User: How can a small helical protein grip a surface where greasy side chains lie among charges and exposed backbone? The target is DNA polymerase-3 subunit epsilon from Dinghuibacter silviterrae, and the binder has 65 residues.

Target: MLFIDTEATGLPLNWELPYSTPGNWPHAIQVSWLVYSREGVKIKEEDHYIHEPGITISPDAARIHRLRRDFLQINGKRRASVLQLLEADLARYEPLLVGHFLNLDLHVLRAEYFREGMSDPTRQLPTYCTMLGSKHLQPNPSLRYLKLGDLCETLFGRAQQHPHDAYWDARTTADCYFELERRGQIQTL

Starting binder: RRREHEETLERYRARFEEVFGEHGLDPESKEALFENLEGMTVAQMRTQVDLLFIYFHLRFDVDFE

Modelled complex:
């Protein structure tokens, strides 16, 4: 199993447009993934920052993840390098891909694979979204989905650590997934 | 209908003004989003706005009623 989260430069403006559309799809600036066995044993962790020249982070995104241009310039890798590392692990483990609002992360990553001229390594893999899979735990019928932090609090009675960091969000998603599975609330067909 | 389209845009603009004004978020991004919505059918607009509200709910810790 592979639990994945991204932080990006902004939001997609139109989710129906192709990845070739200029200015529509954000760029990934942090990509984190954790590989687990089906039994819940952690196999590996990957936490990578991306720096590419000319990338601009929107004020809204910067407010959330607090990743600054100077930090990324020092700590970031080239985009292609990070995408190759992820591609290698996806090929090796052939995992179930899991995320909280996973569709966002998949679009962000697929846009980056497109920009690098790489094939999309996620296309044929099975997926599970903890946001969609926890809808039944939302106590307020006016709210459709639980935030990751609210799901964590609902399942464990504790606050999420370091919210809006891709590594900690991926860890929290994994904790939530295995607890939902323990409760018999995962329908993996 | 053109009237349904205009009413839908007005409703979504009011909701975004409430969210962005309360949290002091970027008006340029808001206007870009609305420019995209104006070119959509009502059905497309509902889908796009749903995805945007999910994004803001999860990322900005903002509750939508």
């Amino acid at each position: 199993m592979l639990f994945i989260d991204t932080e990006a430069t902004g939001l997609p403006l139109n989710w129906e447009l192709p990845y070739s559309t200029p200015g529509n799809w954000p760029h990934a600036i942090q990509v984190s993934w954790l590989v687990y066995s089906r039994e819940g044993v952690k196999i590996k962790e990957e936490d990578h920052y991306i720096h590419e020249p000319g990338i601009t982070i929107s004020p809204d995104a910067a407010r959330i993840h607090r990743l600054r241009r100077d930090f990324l310039q020092i700590n970031g890798k080239r985009r292609a390098s990070v995408l190759q590392l992820l591609e290698a692990d996806l090929a090796r483990y052939e995992p179930l891909l899991v995320g909280h609002f996973l569709n966002l992360d998949l679009h962000v990553l697929r846009a980056e694979y497109f920009r690098e001229g790489m094939s999309d390594p996620t296309r044929q893999l099975p997926t599970y979204c903890t946001m969609l899979g926890s809808k039944h735990l939302q106590p307020n019928p006016s709210l459709r989905y639980l935030k990751l932090g609210d799901l964590c609090e609902t399942l464990f009675g504790r606050a999420q650590q370091h919210p809006h960091d891709a590594y900690w969000d991926a860890r929290t998603t994994a904790d939530c997934y295995f607890e939902l599975e323990r409760r018999g609330q995962i329908q993996t067909l | 209908r053109r009237r349904e389209h205009e009413e839908t845009l007005e409703r979504y603009r009011a909701r975004f003004e409430e969210v962005f004004g309360e949290h002091g978020l970027d008006p340029e991004s808001k206007e870009a989003l609305f420019e995209n919505l104006e070119g959509m059918t009502v059905a497309q607009m509902r889908t796009q706005v749903d995805l945007l509200f999910i994004y803001f709910h999860l990322r900005f810790d903002v509750d939508f009623e």

Advisor: It has to cover the greasy parts without burying polar groups that lack partners. Every structure here is modelled, so each effect on binding is a prediction.

User: The first round makes p.Gln48Asn, p.Leu51Asp and p.His57Glu in the binder's third helix. The start has no reliable pose, so their old contacts are unknown. Is a colleague right to expect poorer binding?

Advisor: Yes, the prediction is poorer, so the start remains the baseline. The variant finds no clear pose either, leaving no contacts to explain why.

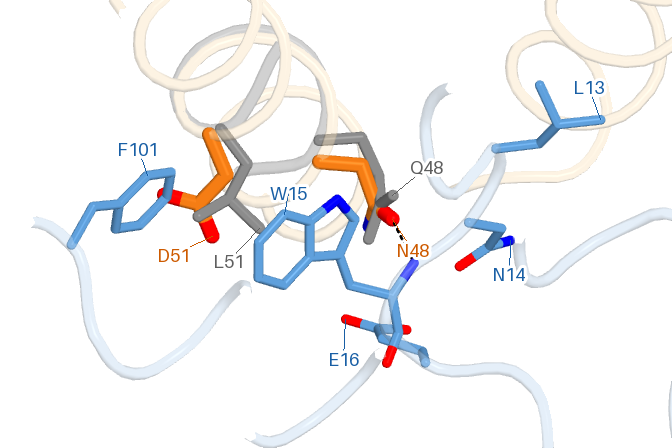
Binder p.Gln48Asn and p.Leu51Asp near target Trp15 and Phe101, with old side chains gray, new ones orange and target residues blue. Throughout, dashed lines are the polar contacts of just the one model drawn; the description keeps to bonds found in a majority of the models.

User: Would p.Arg59Pro in that helix, with p.Asp63Asn and p.Phe64Gln in the tail, make the binder better?

Advisor: Probably not; it looks worse, and the pose stays unsettled. Proline may disrupt the helix, though any of the three could be responsible.

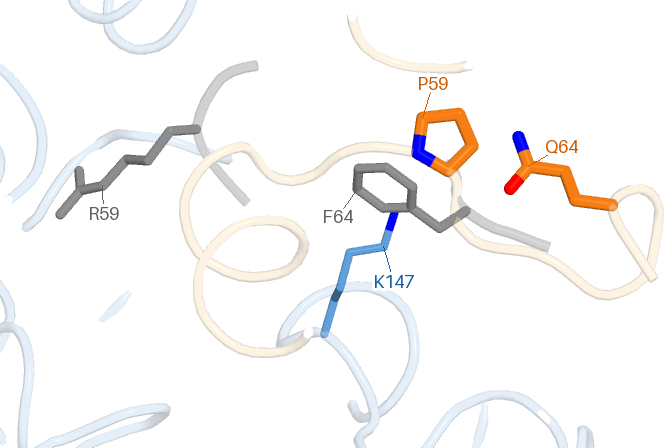
Binder p.Arg59Pro and p.Phe64Gln with target Lys147, the old binder overlaid on the new pose.

User: With p.Leu58Gln, at another third-helix position without known contacts, would it lose grip?

Advisor: No, its predicted grip tightens, and this becomes the baseline. A definite pose appears, with Gln58 lying against target Phe101 and Met131 and hydrogen-bonding to His100 and the Leu146 backbone. Its amide plausibly satisfies polar groups that leucine cannot.

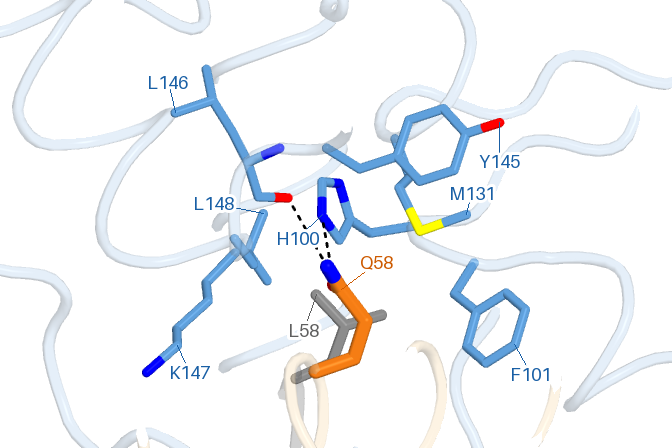
Binder p.Leu58Gln among target His100, Phe101, Met131 and Leu146.

User: Next are p.Phe60Tyr and p.Asp61Gly. Binder Phe60 rests on target Asp60 and Ile64, its backbone hydrogen-bonding to Lys147, while binder Asp61 forms a salt bridge with that lysine. Is affinity gained or lost?

Advisor: It gains predicted affinity, and both changes stay. Tyr60 keeps the packing without the backbone bond, and Gly61 only grazes Lys147. Binder Asp63 now reaches target Leu143, and binder Glu65 pairs with target Arg144. Glycine may free the tail, but neither change is tested alone.

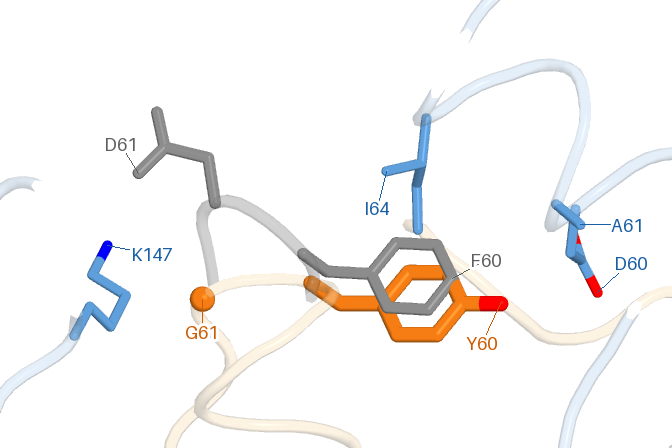
Binder p.Phe60Tyr and p.Asp61Gly near target Asp60, Ile64 and Lys147.

User: Do p.Leu33Val, p.Gln58Met and p.Tyr60Leu make a better or worse binder? Leu33, in the second helix, brushes target Leu11 and Leu13; the other two sit as just described.

Advisor: Neither; it is predicted to be comparable, so the baseline stands. Val33 remains peripheral and Leu60 loses target Ile64. Met58 gives up the hydrogen bonds but adds packing on target Tyr145, Leu146 and Lys147, which may compensate.

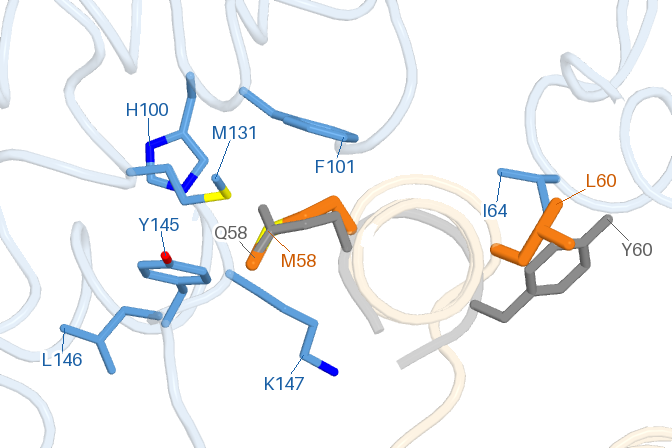
Binder p.Gln58Met and p.Tyr60Leu near target Ile64, Phe101, Met131 and Tyr145.

User: Binder loop residues Leu25 and Met40 touch target Asp60 and Asn14 respectively. Binder Gln48 lies against Asn14 and Trp15, bonding to the latter's backbone. My colleague expects poorer binding from p.Leu25Ile, p.Met40Leu and p.Gln48Asp. Is that so?

Advisor: Yes, the prediction is far worse, with no dependable pose left. Aspartate cannot donate a hydrogen bond as an amide does, and target Glu16 may repel it, but the loop changes could also be at fault.

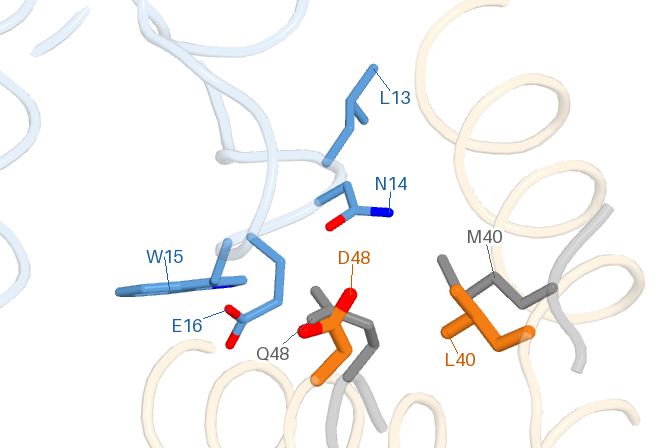
Binder p.Gln48Asp and p.Met40Leu near target Asn14, Trp15 and Glu16.

User: Would p.Tyr55Phe help? This third-helix tyrosine sits against target Leu11, Pro12, Phe101 and Leu104.

Advisor: Probably, yes, and it joins the baseline. Phe55 keeps those contacts except Phe101, and this greasy patch likely prefers a ring without a hydroxyl. Binder Arg59 gains target Leu104 and a salt bridge to Asp105, while the tail releases target Leu143 and Arg144.

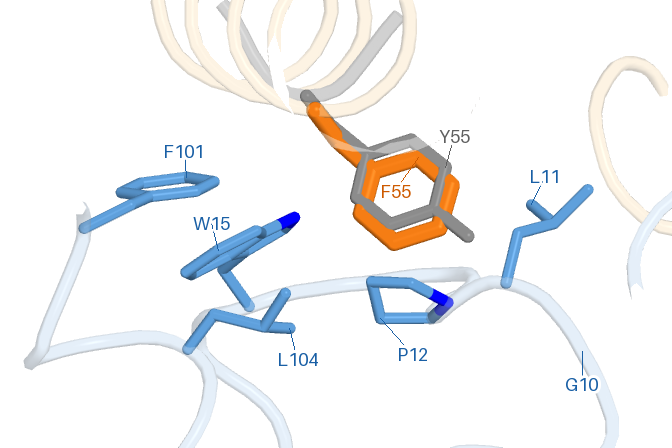
Binder p.Tyr55Phe among target Leu11, Pro12, Phe101 and Leu104.

User: Ser29, in the binder's second helix, just skims target Leu11. Would p.Ser29Thr loosen the grip?

Advisor: No, the modelled grip tightens, and threonine is kept. It hardly touches Leu11 either, but binder Leu25, Leu33 and Phe55 settle onto target Asp60, Leu13 and Phe101 respectively. The benefit may be indirect.

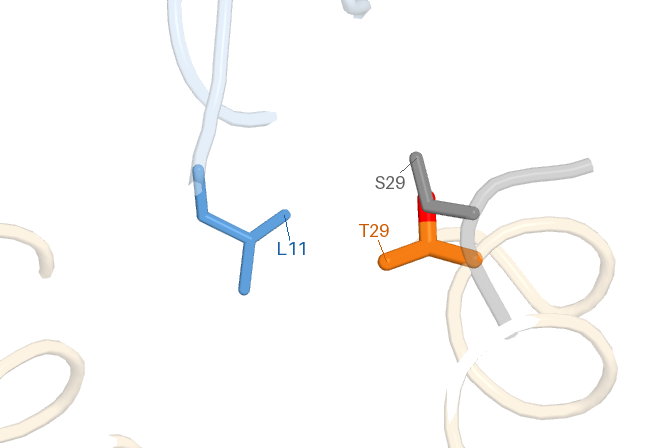
Binder p.Ser29Thr beside target Leu11.

User: What about p.Glu22Arg, p.His57Asn and p.Arg59Lys? Glu22, in the first helix, has no lasting contact, and His57 leans on target Lys147. Arg59 engages target Leu104, Asp105 and the Thr6 backbone. Gain or loss?

Advisor: A predicted gain, so all three carry forward. Arg22 makes no regular contact, Asn57 only brushes target Tyr145 and Lys147, and Lys59 retains just Leu104. These sparser contacts do not explain the improvement.

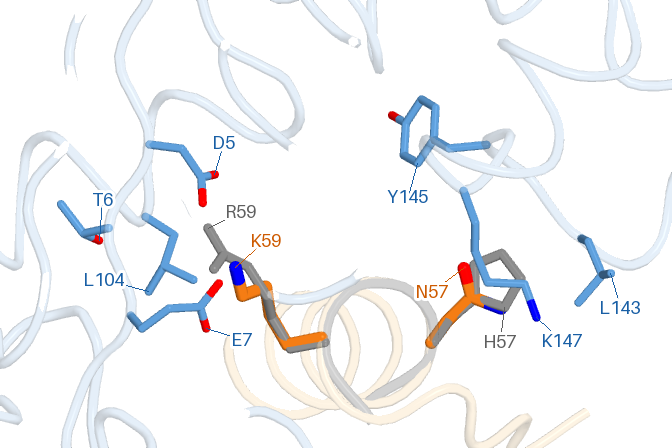
Binder p.Arg59Lys and p.His57Asn near target Thr6, Leu104, Tyr145 and Lys147.

User: Asp50, on the binder's third helix, forms a salt bridge with target Arg144. Is p.Asp50Glu better or worse?

Advisor: Neither in the predictions, so aspartate stays. Glutamate keeps the bridge and adds packing on Arg144, suggesting that either acid reaches well enough.

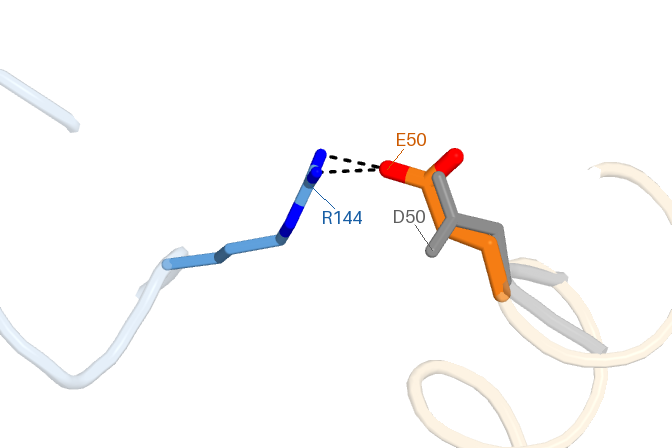
Binder p.Asp50Glu facing target Arg144.

User: Binder Leu33 now nestles against target Leu11 and Leu13. Does p.Leu33Phe bind more poorly, as my colleague suspects?

Advisor: Yes, the prediction sides with your colleague. Phe33 holds only Leu13, and binder Phe55 loses target Trp15, despite small gains at binder Thr29 and Asn57. The ring may be too bulky for this spot.

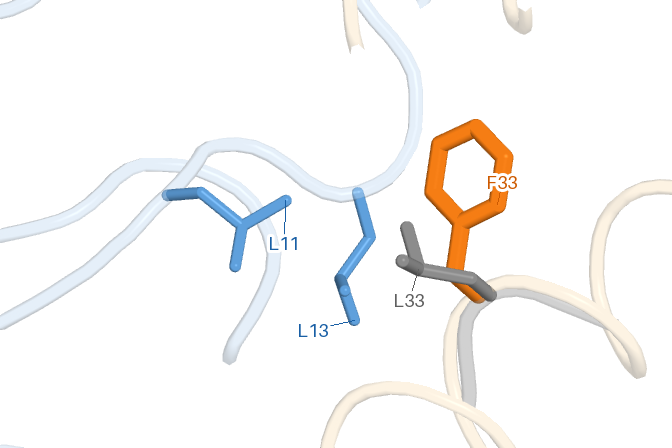
Binder p.Leu33Phe beside target Leu11 and Leu13.

User: Would p.Lys59Pro improve things? The lysine rests on target Leu104.

Advisor: Probably not; it looks far worse, and the pose becomes uncertain. Proline lacks the backbone hydrogen that a helix needs, so it likely distorts the turn carrying binder Gln58. That also fits the earlier proline variant.

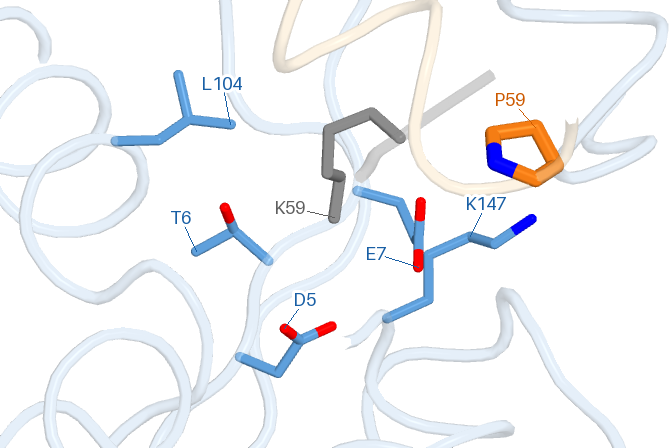
Binder p.Lys59Pro near target Leu104 and Lys147, the variant overlaid on the earlier pose.

User: Gly61, in the binder's tail, scarcely meets target Lys147. Would p.Gly61Glu cost grip?

Advisor: No, the predicted grip stays the same, and glycine remains. Glu61 touches and hydrogen-bonds to target His164, but the bond may merely repay the cost of taking a carboxylate out of water.

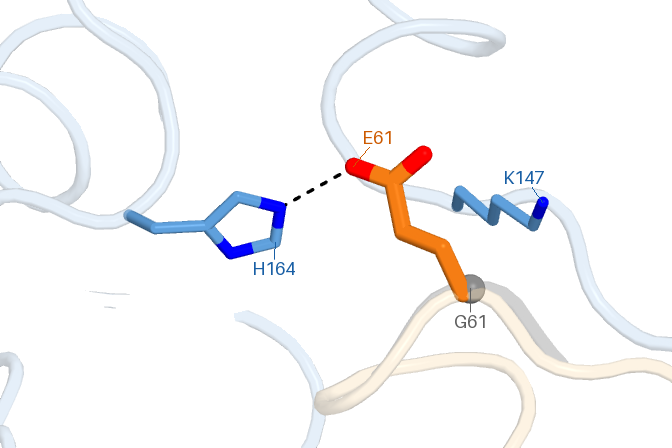
Binder p.Gly61Glu near target Lys147 and His164.

User: Leu52, in the third helix, lightly touches target Leu11, Pro12 and Trp15. Does p.Leu52Val gain or lose affinity?

Advisor: Neither gain nor loss is predicted, so the baseline holds. Val52 grazes only Leu11, and binder Phe55 slips off Pro12. The leucine's bulk apparently contributes little.

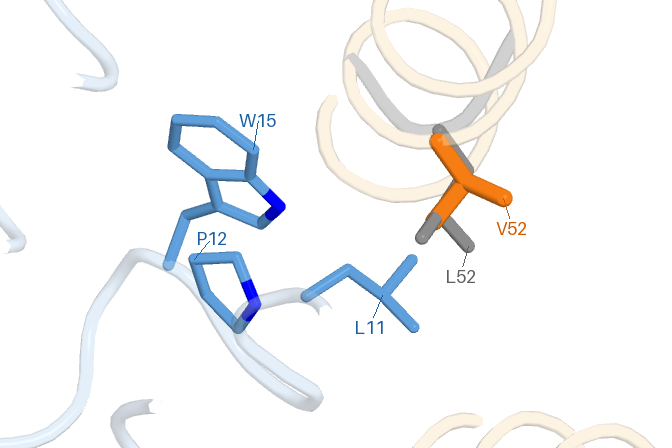
Binder p.Leu52Val near target Leu11, Pro12 and Trp15.

User: And is p.Asn36Glu better or worse? This second-helix asparagine sits at the fringe of target Leu13, Asn14 and Leu17.

Advisor: It is computed to be comparable and is not kept. Glu36 lies against Leu13 and Asn14 and hydrogen-bonds to the latter, but water probably competes well at this edge.

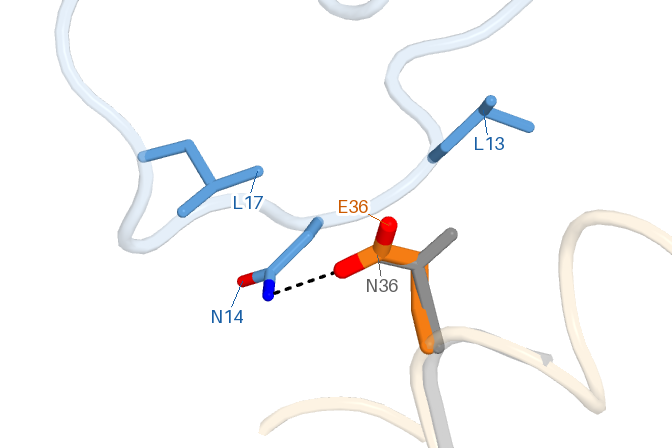
Binder p.Asn36Glu near target Leu13, Asn14 and Leu17.

User: Now take p.His5Arg, p.Asn36Ala, p.Gln48Asn and p.Leu52Thr. His5, in the first helix, has no stable contact, and Asn36 and Leu52 touch only lightly. Gln48 packs and hydrogen-bonds at target Asn14 and Trp15. Is my colleague right to expect weaker binding?

Advisor: No, it is predicted to bind more strongly and becomes the baseline. Arg5 stays clear, and Ala36 meets target Leu13. Asn48 keeps the packing and the Trp15 backbone bond, trading its Asn14 bond for one to Glu16. Thr52 hydrogen-bonds to Trp15, and binder Asp63 pairs with target Lys147. Short polar groups may suit this loop, though no single change can take the credit.

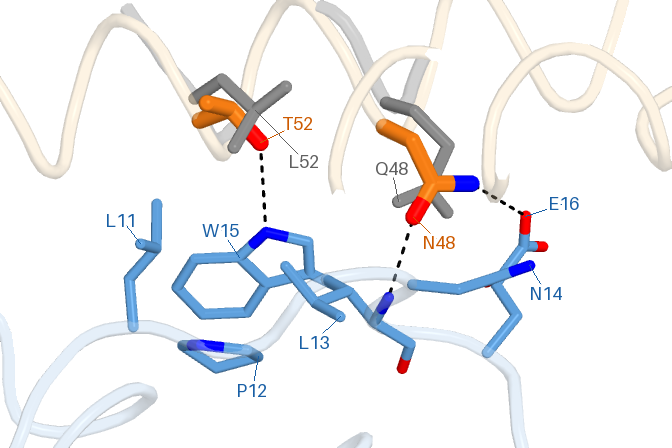
Binder p.Gln48Asn and p.Leu52Thr along target Asn14, Trp15 and Glu16.

User: Given that bond from Thr52 to target Trp15, would p.Thr52Ser be an improvement?

Advisor: Probably not; it looks unchanged, so threonine stays. Serine makes the same bond, suggesting that the methyl is dispensable. New contacts from binder Phe55, Gln58 and Lys59 bring no net predicted benefit.

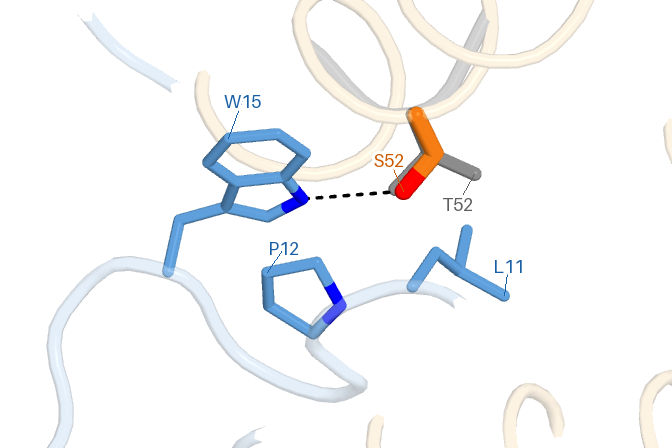
Binder p.Thr52Ser near target Leu11, Pro12 and Trp15.

User: Would p.Asp26Gly, p.Leu51Met, p.Ile54Arg and p.Phe56Thr loosen the grip? Loop residue Asp26 touches target Pro59 and bonds to Asp60 through its own backbone. In the third helix, Leu51 meets target Trp15, Phe56 meets Leu11, and Ile54 covers Phe101, Met131 and Tyr145.

Advisor: Yes, the modelled grip loosens. Gly26 keeps only the backbone bond, Thr56 nearly leaves Leu11, and binder Thr52 loses its bond to Trp15. Met51 adds Phe101, while Arg54 brings a charge onto isoleucine's greasy patch. That charge and the lost packing are plausible causes, though neither is isolated.

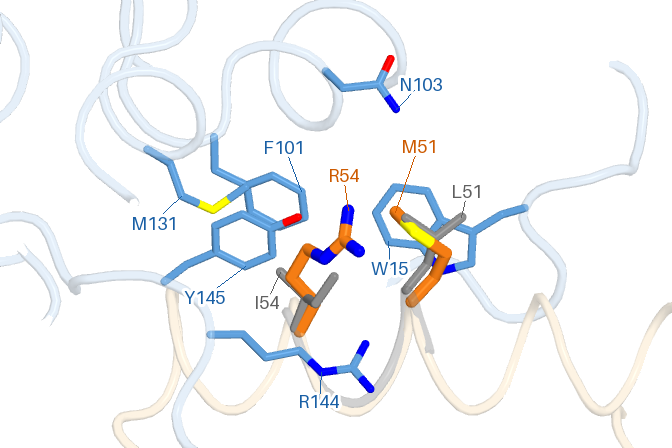
Binder p.Ile54Arg and p.Leu51Met near target Trp15, Phe101, Met131 and Tyr145.

User: Which design comes out best overall?

Advisor: The baseline from the round that brings in Arg5, Ala36, Asn48 and Thr52. It is predicted to bind far better than the start, with a well-defined interface.

Its sequence: RRREREETLERYRARFEEVFGRHGLDPETKEALFEALEGMTVAQMRTNVDLTFIFFNQKYGVDFE

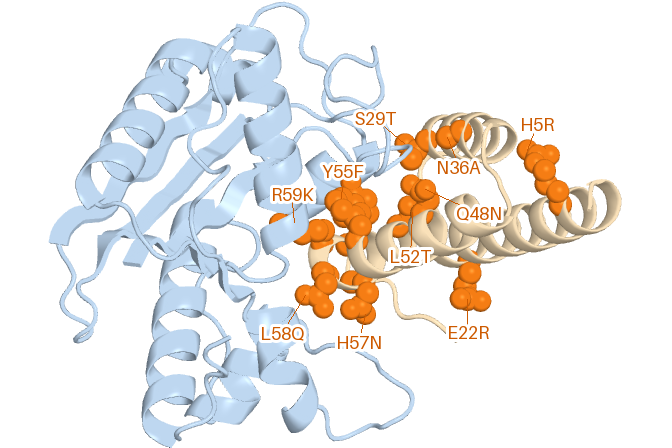
The final complex, with the target pale blue, the binder pale orange and side chains that differ from the start as orange spheres.

User: So what does this target want from a binder?

Advisor: The predictions favor an intact third helix with a greasy face and polar groups at its edges. Binder Leu51, Ile54, Phe55 and Phe56 cover target Leu11, Trp15, Phe101, Leu104, Met131 and Tyr145, with phenylalanine preferred over tyrosine at 55. At 58, glutamine beats leucine and reaches target His100 and the Leu146 backbone, though methionine is tolerated alongside other changes.

The best model also has an amide at binder position 48 and a small hydroxyl at 52 facing the target's Trp15 loop, either acid at 50 for Arg144, and Tyr60 against target Ile64. On the second helix, threonine is favored at 29, and modest nonpolar side chains cover target Leu13.

The predictions argue against proline at binder position 59 and phenylalanine at 33. Aspartate at 48 or 51 and arginine at 54 are suspect, but appear only in combinations. Extra hydrogen bonds from glutamate at 36 or 61 bring no predicted gain.